# Antibody Fv variants against a Gemmatimonadota cryptochrome/photolyase domain protein

The target was a cryptochrome/DNA photolyase FAD-binding domain-containing protein from Gemmatimonadota, possibly a single domain of it. Its site combined strands and a connecting loop bearing aromatic and basic side chains with a helix and a proline-rich N-terminal stretch.

Target sequence: MSRRGDPPLPPIPPPRDPSALLLDWREFRSRREGMVHAMSGGLWLHRHVWFGRRLAHLVSCDRARLLAWGDRVGLPAERLQYHPLKDPRDGLRREAWHWDLGGPYLPPPR

Starting Fv: VH: QVQLVQSGAEVKKPGASVKVSCKAFGYTYTLYMVHWVRQAPGQGLEWVGWIYNEDSETNYAQKFQGRVTMTRDTSISTAYMELSRLRSDDTAVYYCAKADPDHPDKEIWGQGTMVTVSS VL: DIQMTQSPSSVSASVGDRVTIACRASESVGNHLNWYQQRPGKAPQLLIYAASNLRSGVPSRFSGSGSGTDFTLTINSLQPEDFATYYCQQTLENPLTFGGGTKLEIK

In silico complex, binder last:
């Protein structure tokens, strides 16, 4: 098995700066617009519901920008997820990353 | 390969408490939810609640609020459901199920734990 | 709470038959609807998630359709192993309510 069972992750601390949760990302009405924004190096916030829990992905092809955002709000870097995505502009798969945001890290609605 | 193994059957008197465990083997995802669902003999499925492993957030069906506590110990890949002030209509098989938001097709269920409440 | 109503409560059918099971939500759940199969004496197993997506390994004779309030599970060309009880569950809003179940029996 390439990964162990439930590896212990440090508890997620409370957000270091809750006001920073509101910075630098955009939401879009269409998935395509969000994907284009993420693949252009922007931060795309995509809200969703899963089993009654409100969650969001904060998505970008710019890993460094995502890490800087996460550090500002207090997310440990090892929680950043790698997930290549198909770029809607040309159909090619490109590297992308996202944060899984929930609970106190879920940006409030605007 | 991946499985959830629950603790064994329990026989309890009214007013007692029961704590059911649910241990995961071979499950490699780090962000997941554990659901607890019960089924009284000859009856349908009834949702009890869930616990999200990352932050221990819980949500319980109103009828269990104040009597149920869901916890987890990620170091041993185990979730727990404790139900207190048992009554005869709590007699049921209690199932745990584990789901991951990034792998919605990888939901797995434990074998069930029979809890019998009788005087 | 969102109420989930399944119909029929039971159905008798023969191997090879096509069976349709309905599930209705008391208010819209979008596509947040799962279907489960429970064989006698066994735990439930996820069959379909998000209304229409088959779980990996589920035979293509199973299909799910619908959105909002009205959902359908269809089983084409029943096999002996399909005789079980089927449940829908809405997954949009807590409490995550189940339908009452549909027992599929061999005729």
């Amino acid at each position: 098995m390439s990964r162990r069972g439930d590896p212990p992750l440090p508890p997620i601390p409370p957000p270091r700066d809750p006001s920073a949760l509101l910075l630098d990302w955009r939401e879009f009405r269409s998935r395509r617009e969000g994907m284009v924004h993420a693949m252009s190096g922007g931060l795309w916030l995509h809200r969703h519901v899963w089993f009654g829990r409100r969650l969001a992905h904060l998505v970008s092809c710019d890993r460094a920008r995502l890490l800087a955002w996460g550090d500002r709000v207090g997310l440990p870097a090892e929680r950043l997820q790698y997930h290549p995505l198909k770029d809607p502009r040309d159909g090619l798969r490109r590297e992308a990353w996202h944060w899984d945001l929930g609970g106190p890290y879920l940006p409030p609605p605007r | 390969q991946v499985q959830l193994v629950q603790s064994g059957a329990e026989v309890k008197k009214p007013g007692a408490s029961v704590k059911v465990s649910c241990k995961a083997f071979g499950y490699t995802y780090t962000l997941y939810m554990v659901h607890w669902v019960r089924q009284a003999p000859g009856q349908g499925l009834e949702w009890v609640g869930w616990i999200y492993n990352e932050d221990s957030e819980t949500n319980y069906a109103q009828k269990f609020q104040g009597r149920v506590t869901m916890t987890r110990d990620t170091s041993i890949s185990t979730a727990y459901m404790e139900l207190s002030r048992l009554r005869s209509d709590d007699t049921a098989v209690y199932y745990c199920a584990k789901a991951d938001p990034d792998h919605p097709d990888k939901e797995i269920w434990g074998q069930g734990t029979m809890v019998t409440v009788s005087s | 709470d969102i109420q989930m109503t399944q119909s029929p409560s039971s159905v008798s059918a023969s191997v090879g038959d096509r069976v349709t099971i309905a599930c209705r939500a008391s208010e819209s759940v979008g596509n947040h609807l799962n279907w489960y199969q429970q064989r006698p004496g066994k735990a439930p197993q996820l069959l379909i998630y998000a209304a229409s997506n088959l779980r990996s390994g589920v035979p293509s004779r199973f299909s799910g359709s619908g959105s909002g309030t009205d959902f359908t599970l269809t089983i084409n060309s029943l096999q002996p192993e399909d005789f079980a009880t089927y449940y829908c569950q809405q997954t949009l809003e807590n409490p995550l309510t189940f339908g009452g179940g549909t027992k599929l029996e061999i005729k």

All structures and outcomes here were computed, and none was measured. HC and LC mark the binder's heavy and light chains, each numbered sequentially rather than by an antibody scheme; residues without a chain label belong to the target. Each mutant was built from and compared with the incumbent, the best design so far.

## 1. LC His32→Leu

LC His32, in CDR-L1, rested against target Val49. Leucine was predicted to be harmless, and the starting design stayed the incumbent. The new side chain also touched Val49, suggesting that this contact did not require an imidazole ring.

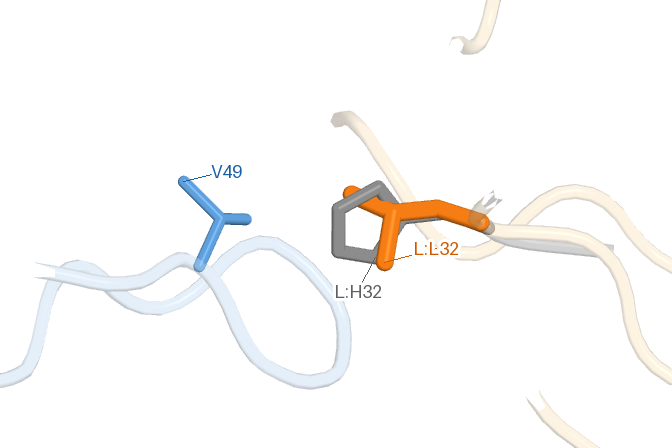
LC His32→Leu beside target Val49, with the old side chain gray, the new one orange and the target blue. Only one of the repeated predictions is pictured each time, with dashes for its possible hydrogen bonds; the text counts only contacts that most of the models share.

## 2. LC Thr91→Met

In CDR-L3, LC Thr91 touched target Phe51 and formed backbone hydrogen bonds with Phe51 and Gly52. By the model, the mutant was about as likely to bind, and it was not kept. Methionine preserved the Phe51 packing and the Gly52 bond, which may explain the tolerance.

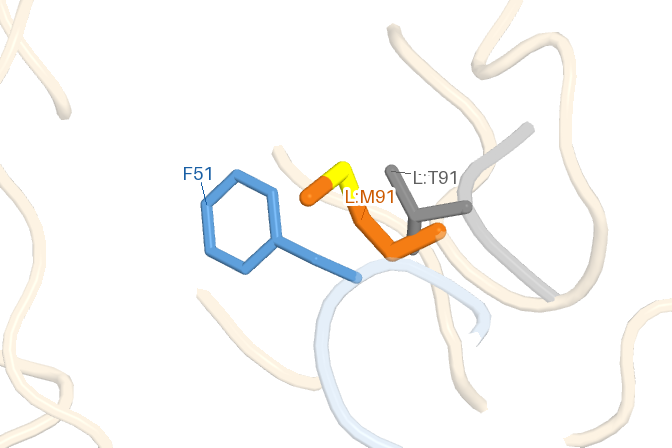
LC Thr91→Met beside target Phe51.

## 3. HC Tyr52→Trp + LC Asn94→Leu

HC Tyr52, in CDR-H2, lay against target Trp50 and Arg53, while LC Asn94 hydrogen-bonded to the Gly52 backbone. The pair was predicted to be helpful and became the incumbent. Tryptophan kept both partners and reached Leu55, and leucine packed against Gly52. The larger ring plausibly buried more hydrophobic surface, though neither mutation was tested alone.

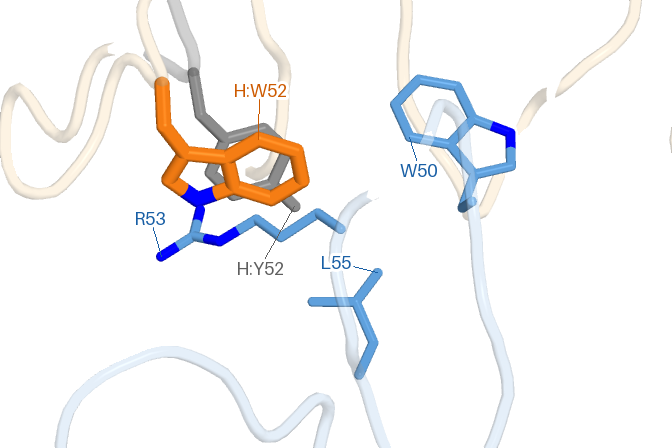
HC Tyr52→Trp with target Trp50, Arg53 and Leu55.

## 4. HC Trp52→Asn + LC Thr91→Val

HC Trp52 covered target Trp50, Arg53 and Leu55, and LC Thr91 held the Phe51–Gly52 loop. This mutant was far less likely to bind, by the model, and could not be placed reliably on the target. Losing the large ring was a plausible cause, but valine may have contributed.

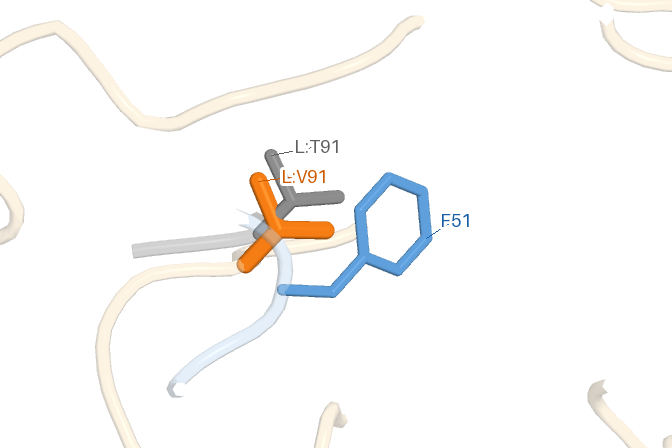
LC Thr91→Val with target Phe51.

## 5. HC Pro104→Asp + LC Gln89→Leu

HC Pro104 only grazed target Trp50, as LC Gln89 did Phe51. The mutations were predicted to be harmless but were not carried forward. Aspartate hydrogen-bonded to Trp50, while leucine remained marginal. A peripheral hydrogen bond may have gained little over bonding to water.

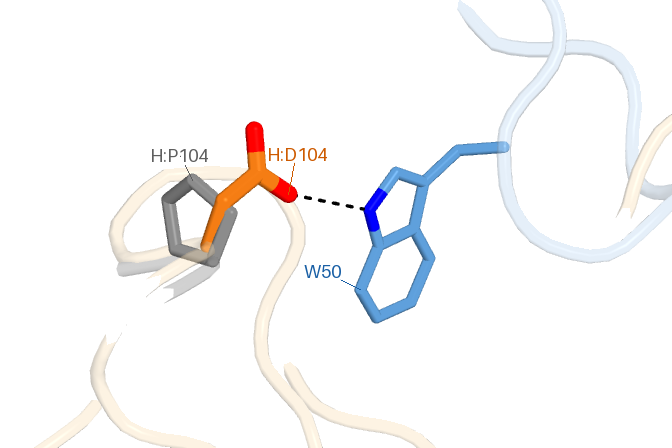
HC Pro104→Asp near target Trp50.

## 6. HC Ala99→His

The methyl group of HC Ala99, in CDR-H3, met target Trp50. Histidine was predicted to be harmful, although it contacted both Trp50 and Phe51. A bulkier, polar ring probably fitted poorly so close to these aromatics.

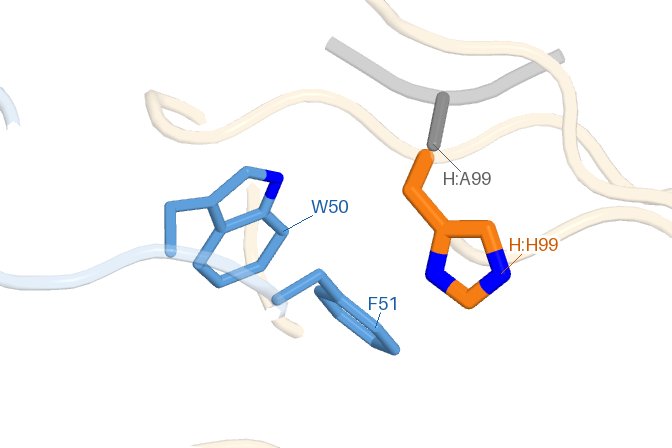
HC Ala99→His with target Trp50 and Phe51.

## 7. HC Pro101→Arg + HC Asp102→Phe

Further along CDR-H3, HC Pro101 touched target Trp50 and Leu55, and HC Asp102 sat near the like-charged Asp100. Predicted binding hardly changed, so the incumbent stood. Arginine formed a salt bridge with Asp100, and phenylalanine packed against that same residue. The pose shifted and HC Glu54 left Ile12, perhaps offsetting the better charge match.

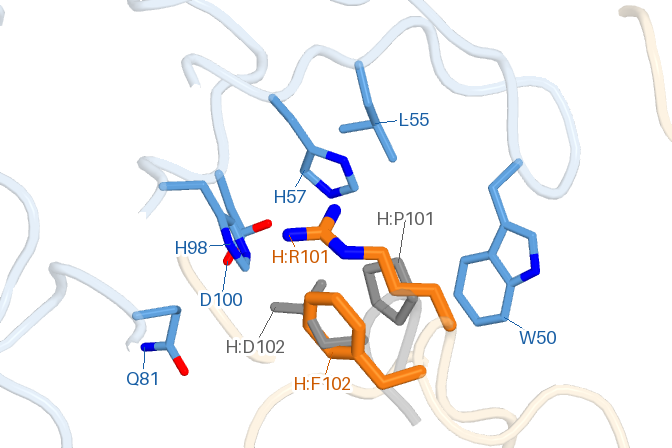
HC Pro101→Arg + HC Asp102→Phe among target residues including Trp50, Leu55 and Asp100.

## 8. HC Trp52→Glu + HC Ala99→Met

Both original residues contacted target Trp50, with HC Trp52 also reaching Arg53 and Leu55. The combination was predicted to be very harmful, and no dependable pose emerged. A charge beside hydrophobic surface, crowding at HC position 99, or both could have been responsible.

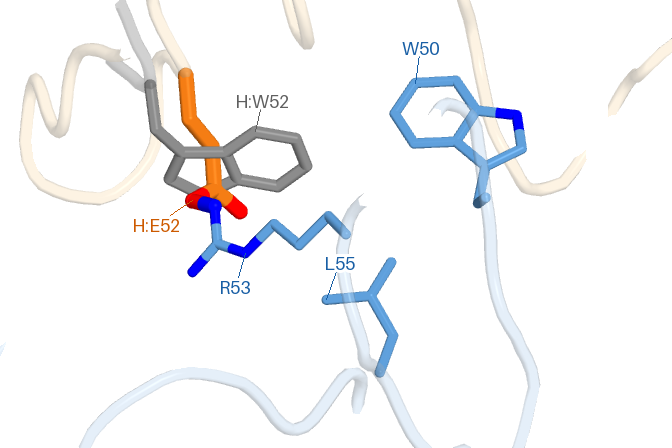
HC Trp52→Glu with target Trp50, Arg53 and Leu55.

## 9. HC Glu54→Tyr + HC Glu57→Trp

These CDR-H2 glutamates formed salt bridges with target Arg79 and Arg53, respectively, and the first also touched Ile12. By the model, the mutant was less likely to bind. Tyrosine gained packing and hydrogen bonds around Asp100–Gly102, and tryptophan lay against Arg53. Those additions apparently did not repay the lost salt bridges and the separation of HC Trp52 from target Trp50.

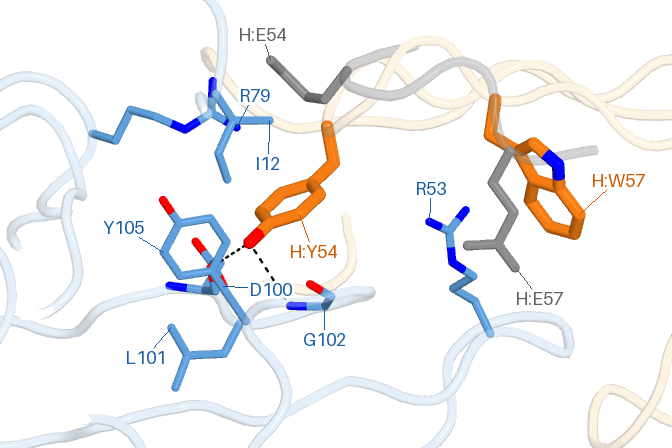
HC Glu54→Tyr + HC Glu57→Trp with target residues including Ile12, Arg53, Arg79 and Asp100.

## 10. HC Met33→Val + LC Thr91→Arg

HC Met33, in CDR-H1, and LC Thr91 both bordered target Phe51. Replacing them was predicted to be severely harmful. Without a trustworthy pose, contacts could not explain this, though a shorter side chain and a new charge might have spoiled the pocket around Phe51.

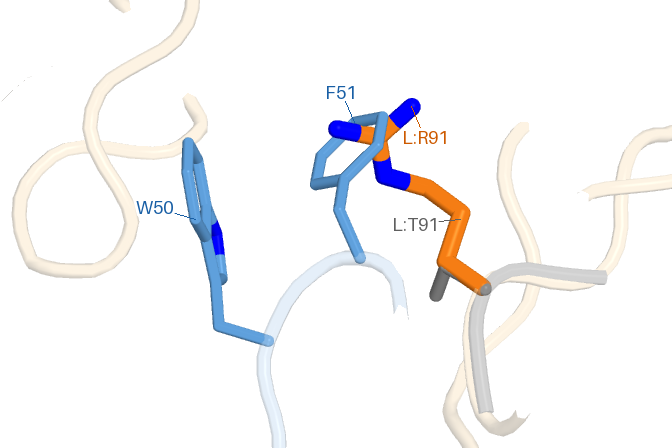
LC Thr91→Arg laid onto the earlier design's pose, beside target Trp50 and Phe51.

## 11. HC Pro101→Tyr

HC Pro101 sat against target Trp50 and Leu55. With tyrosine, the Fv was far more likely to bind, by the model, and became the incumbent. The ring kept those partners and added His48, Ala56, His57 and Asp100, with hydrogen bonds to His48 and the Ala56 backbone. It seemed to fill a partly polar recess on the strands. Elsewhere, HC Tyr29 gained contact with Leu9 and Glu78.

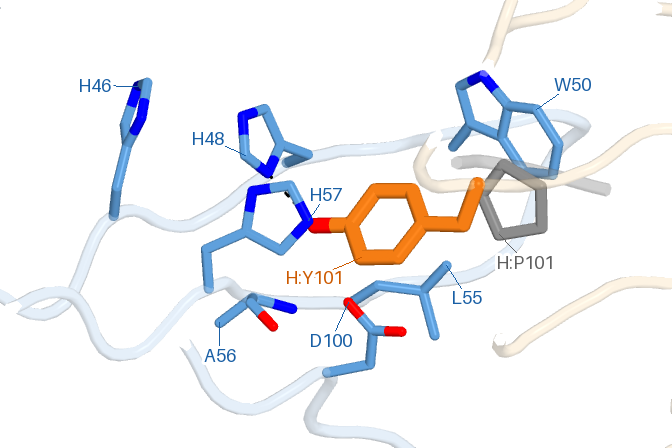
HC Pro101→Tyr among target His46, His48, Trp50, Leu55, Ala56, His57 and Asp100.

## 12. HC Thr28→Asn + HC Glu107→Met

HC Thr28 brushed target Leu9, and HC Glu107 scarcely reached Phe51. Together the mutations were predicted to be harmful. Asparagine found no stable partner, while methionine met Phe51 in a shifted pose. The cost may have come from CDR-H1, which lost packing against Leu9, Glu78 and Leu55.

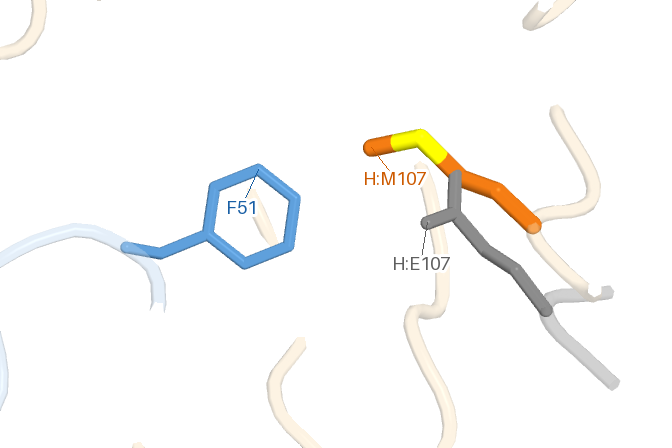
HC Glu107→Met beside target Phe51.

## 13. HC Tyr27→Phe + HC Asp55→Tyr

HC Tyr27 lay on target Asp6 and Pro7, and HC Asp55 formed a salt bridge with Arg53. The pair was predicted to be harmless and was not adopted. The pose moved, leaving phenylalanine almost out of contact. The new tyrosine reached Ile12 and Gly102–Pro104, possibly compensating for the missing salt bridge.

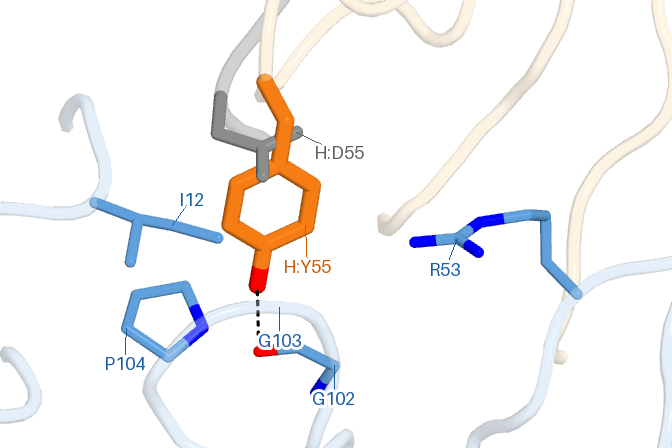
HC Asp55→Tyr with target Ile12, Arg53, Gly102, Gly103 and Pro104.

## 14. HC Tyr101→Asn

HC Tyr101 spanned the strand surface around target His48, Ala56 and His57. Asparagine made binding far less likely, by the model. It managed only Trp50 packing and a hydrogen bond to Asp100, and was probably too short to fill the recess.

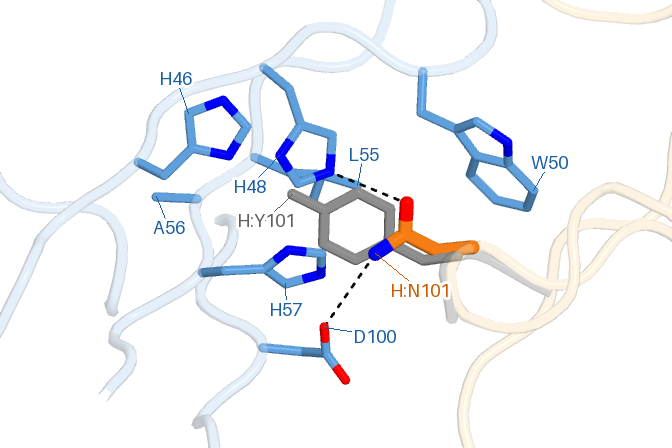
HC Tyr101→Asn with target residues including His48, Trp50 and Asp100.

## 15. HC Tyr101→His

Besides its packing, HC Tyr101 hydrogen-bonded to target His48 and the Ala56 backbone. Histidine was predicted to be very harmful. It retained much of the packing and bonded to His48 and Asp100, but missed Ala56. An aromatic ring alone therefore seemed insufficient without tyrosine's reach and hydroxyl.

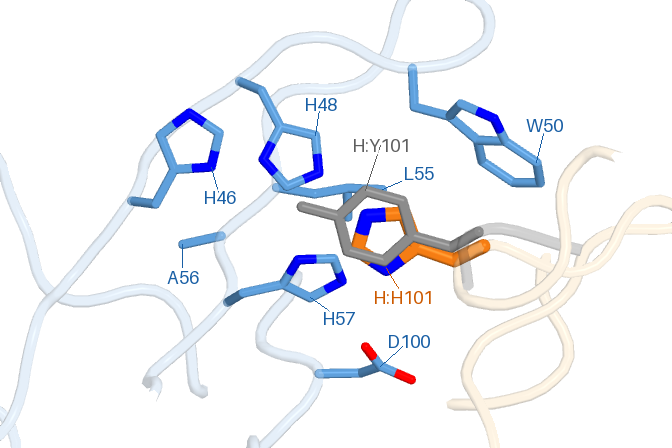
HC Tyr101→His with target residues including His48, Ala56, His57 and Asp100.

## 16. HC Tyr29→Phe + HC Asp100→Thr

HC Tyr29 contacted target Leu9, Glu78 and Arg79, and its backbone hydrogen-bonded to Gln81; HC Asp100 only skimmed Trp50. By the model, this mutant was far less likely to bind. Phenylalanine made no lasting contact, threonine stayed marginal, and neighbouring CDR-H1 contacts disappeared. That pointed to disengagement of CDR-H1, although HC Asp100 might also have shaped CDR-H3.

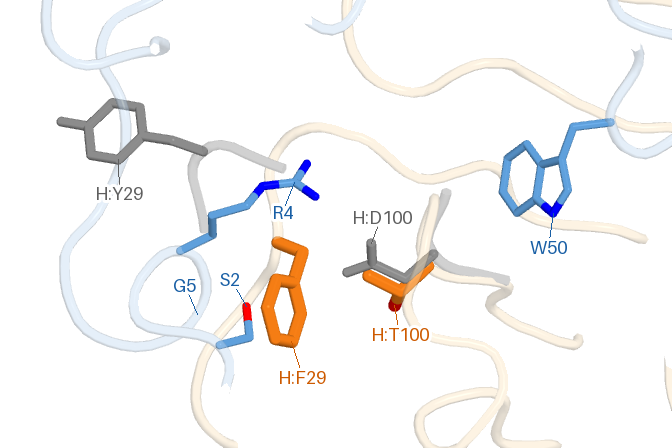
HC Tyr29→Phe + HC Asp100→Thr with target Ser2, Arg4, Gly5 and Trp50, the old binder laid onto the new pose.

## 17. HC Tyr29→Ser + LC His32→Tyr

HC Tyr29 bridged target Leu9 and the helix at Glu78–Arg79, while LC His32 now hydrogen-bonded to the Val49 backbone. The mutations were predicted to be strongly harmful. In an altered pose, serine lacked a steady partner and the new tyrosine packed against Val49 without the bond. CDR-H1 again loosened, a likely contributor that was not isolated.

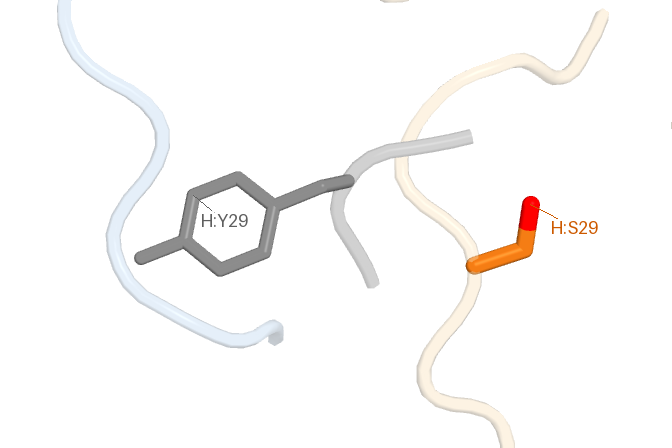
HC Tyr29→Ser, the old binder laid onto the new pose, with no target residue close enough to draw.

## 18. HC Trp52→Glu + HC Asp102→Thr

HC Trp52 covered target Trp50, Arg53 and Leu55, and HC Asp102 hydrogen-bonded to His57 and His98. Binding was far less likely, by the model. Threonine kept both bonds, whereas glutamate paired with Arg53 but gave up Trp50 and Leu55. HC Asp55 also lost its Arg53 salt bridge. The missing indole seemed the likelier cause.

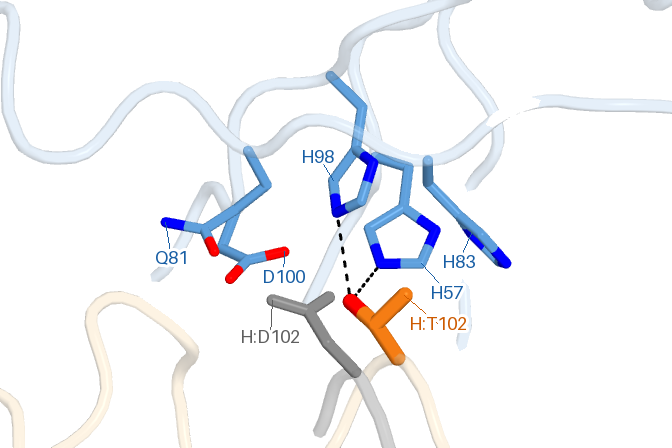
HC Asp102→Thr with target His57, Gln81, His83, His98 and Asp100.

## The best design and what the target wants

Mutant 11 ranked best, carrying HC Tyr52→Trp + HC Pro101→Tyr + LC Asn94→Leu. Its interface was modelled with confidence, and it was predicted to be far more likely to bind than the starting Fv.

Final Fv: VH: QVQLVQSGAEVKKPGASVKVSCKAFGYTYTLYMVHWVRQAPGQGLEWVGWIWNEDSETNYAQKFQGRVTMTRDTSISTAYMELSRLRSDDTAVYYCAKADYDHPDKEIWGQGTMVTVSS VL: DIQMTQSPSSVSASVGDRVTIACRASESVGNHLNWYQQRPGKAPQLLIYAASNLRSGVPSRFSGSGSGTDFTLTINSLQPEDFATYYCQQTLELPLTFGGGTKLEIK

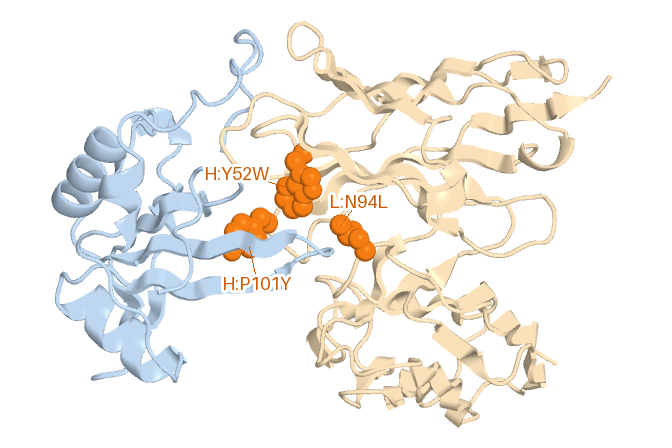
The final complex, with the target pale blue, the binder pale orange and side chains differing from the start as orange spheres.

The predictions favored tyrosine at HC 101 most clearly, packed against the strands and bonded to His48 and Ala56; proline, asparagine and histidine all fell far short. They also favored a large aromatic at HC 52 over target Trp50, Arg53 and Leu55, and tyrosine at HC 29 against Leu9 and the helix, although both inferences rested on paired mutations.

Around these anchors, the preferred design enclosed target Phe51 with HC Met33, HC His35, the small HC Ala99, LC Thr91 and LC Leu96, and met Arg53 with acidic residues at HC 54, 55 and 57. Leucine at LC 32 and methionine at LC 91 were tolerated in the starting design.

The predictions argued against smaller polar residues at HC 52, added bulk at HC 99, exchanging both CDR-H2 glutamates for aromatics, and mutations that drew CDR-H1 off the target. Extra contacts alone did not ensure better predicted binding.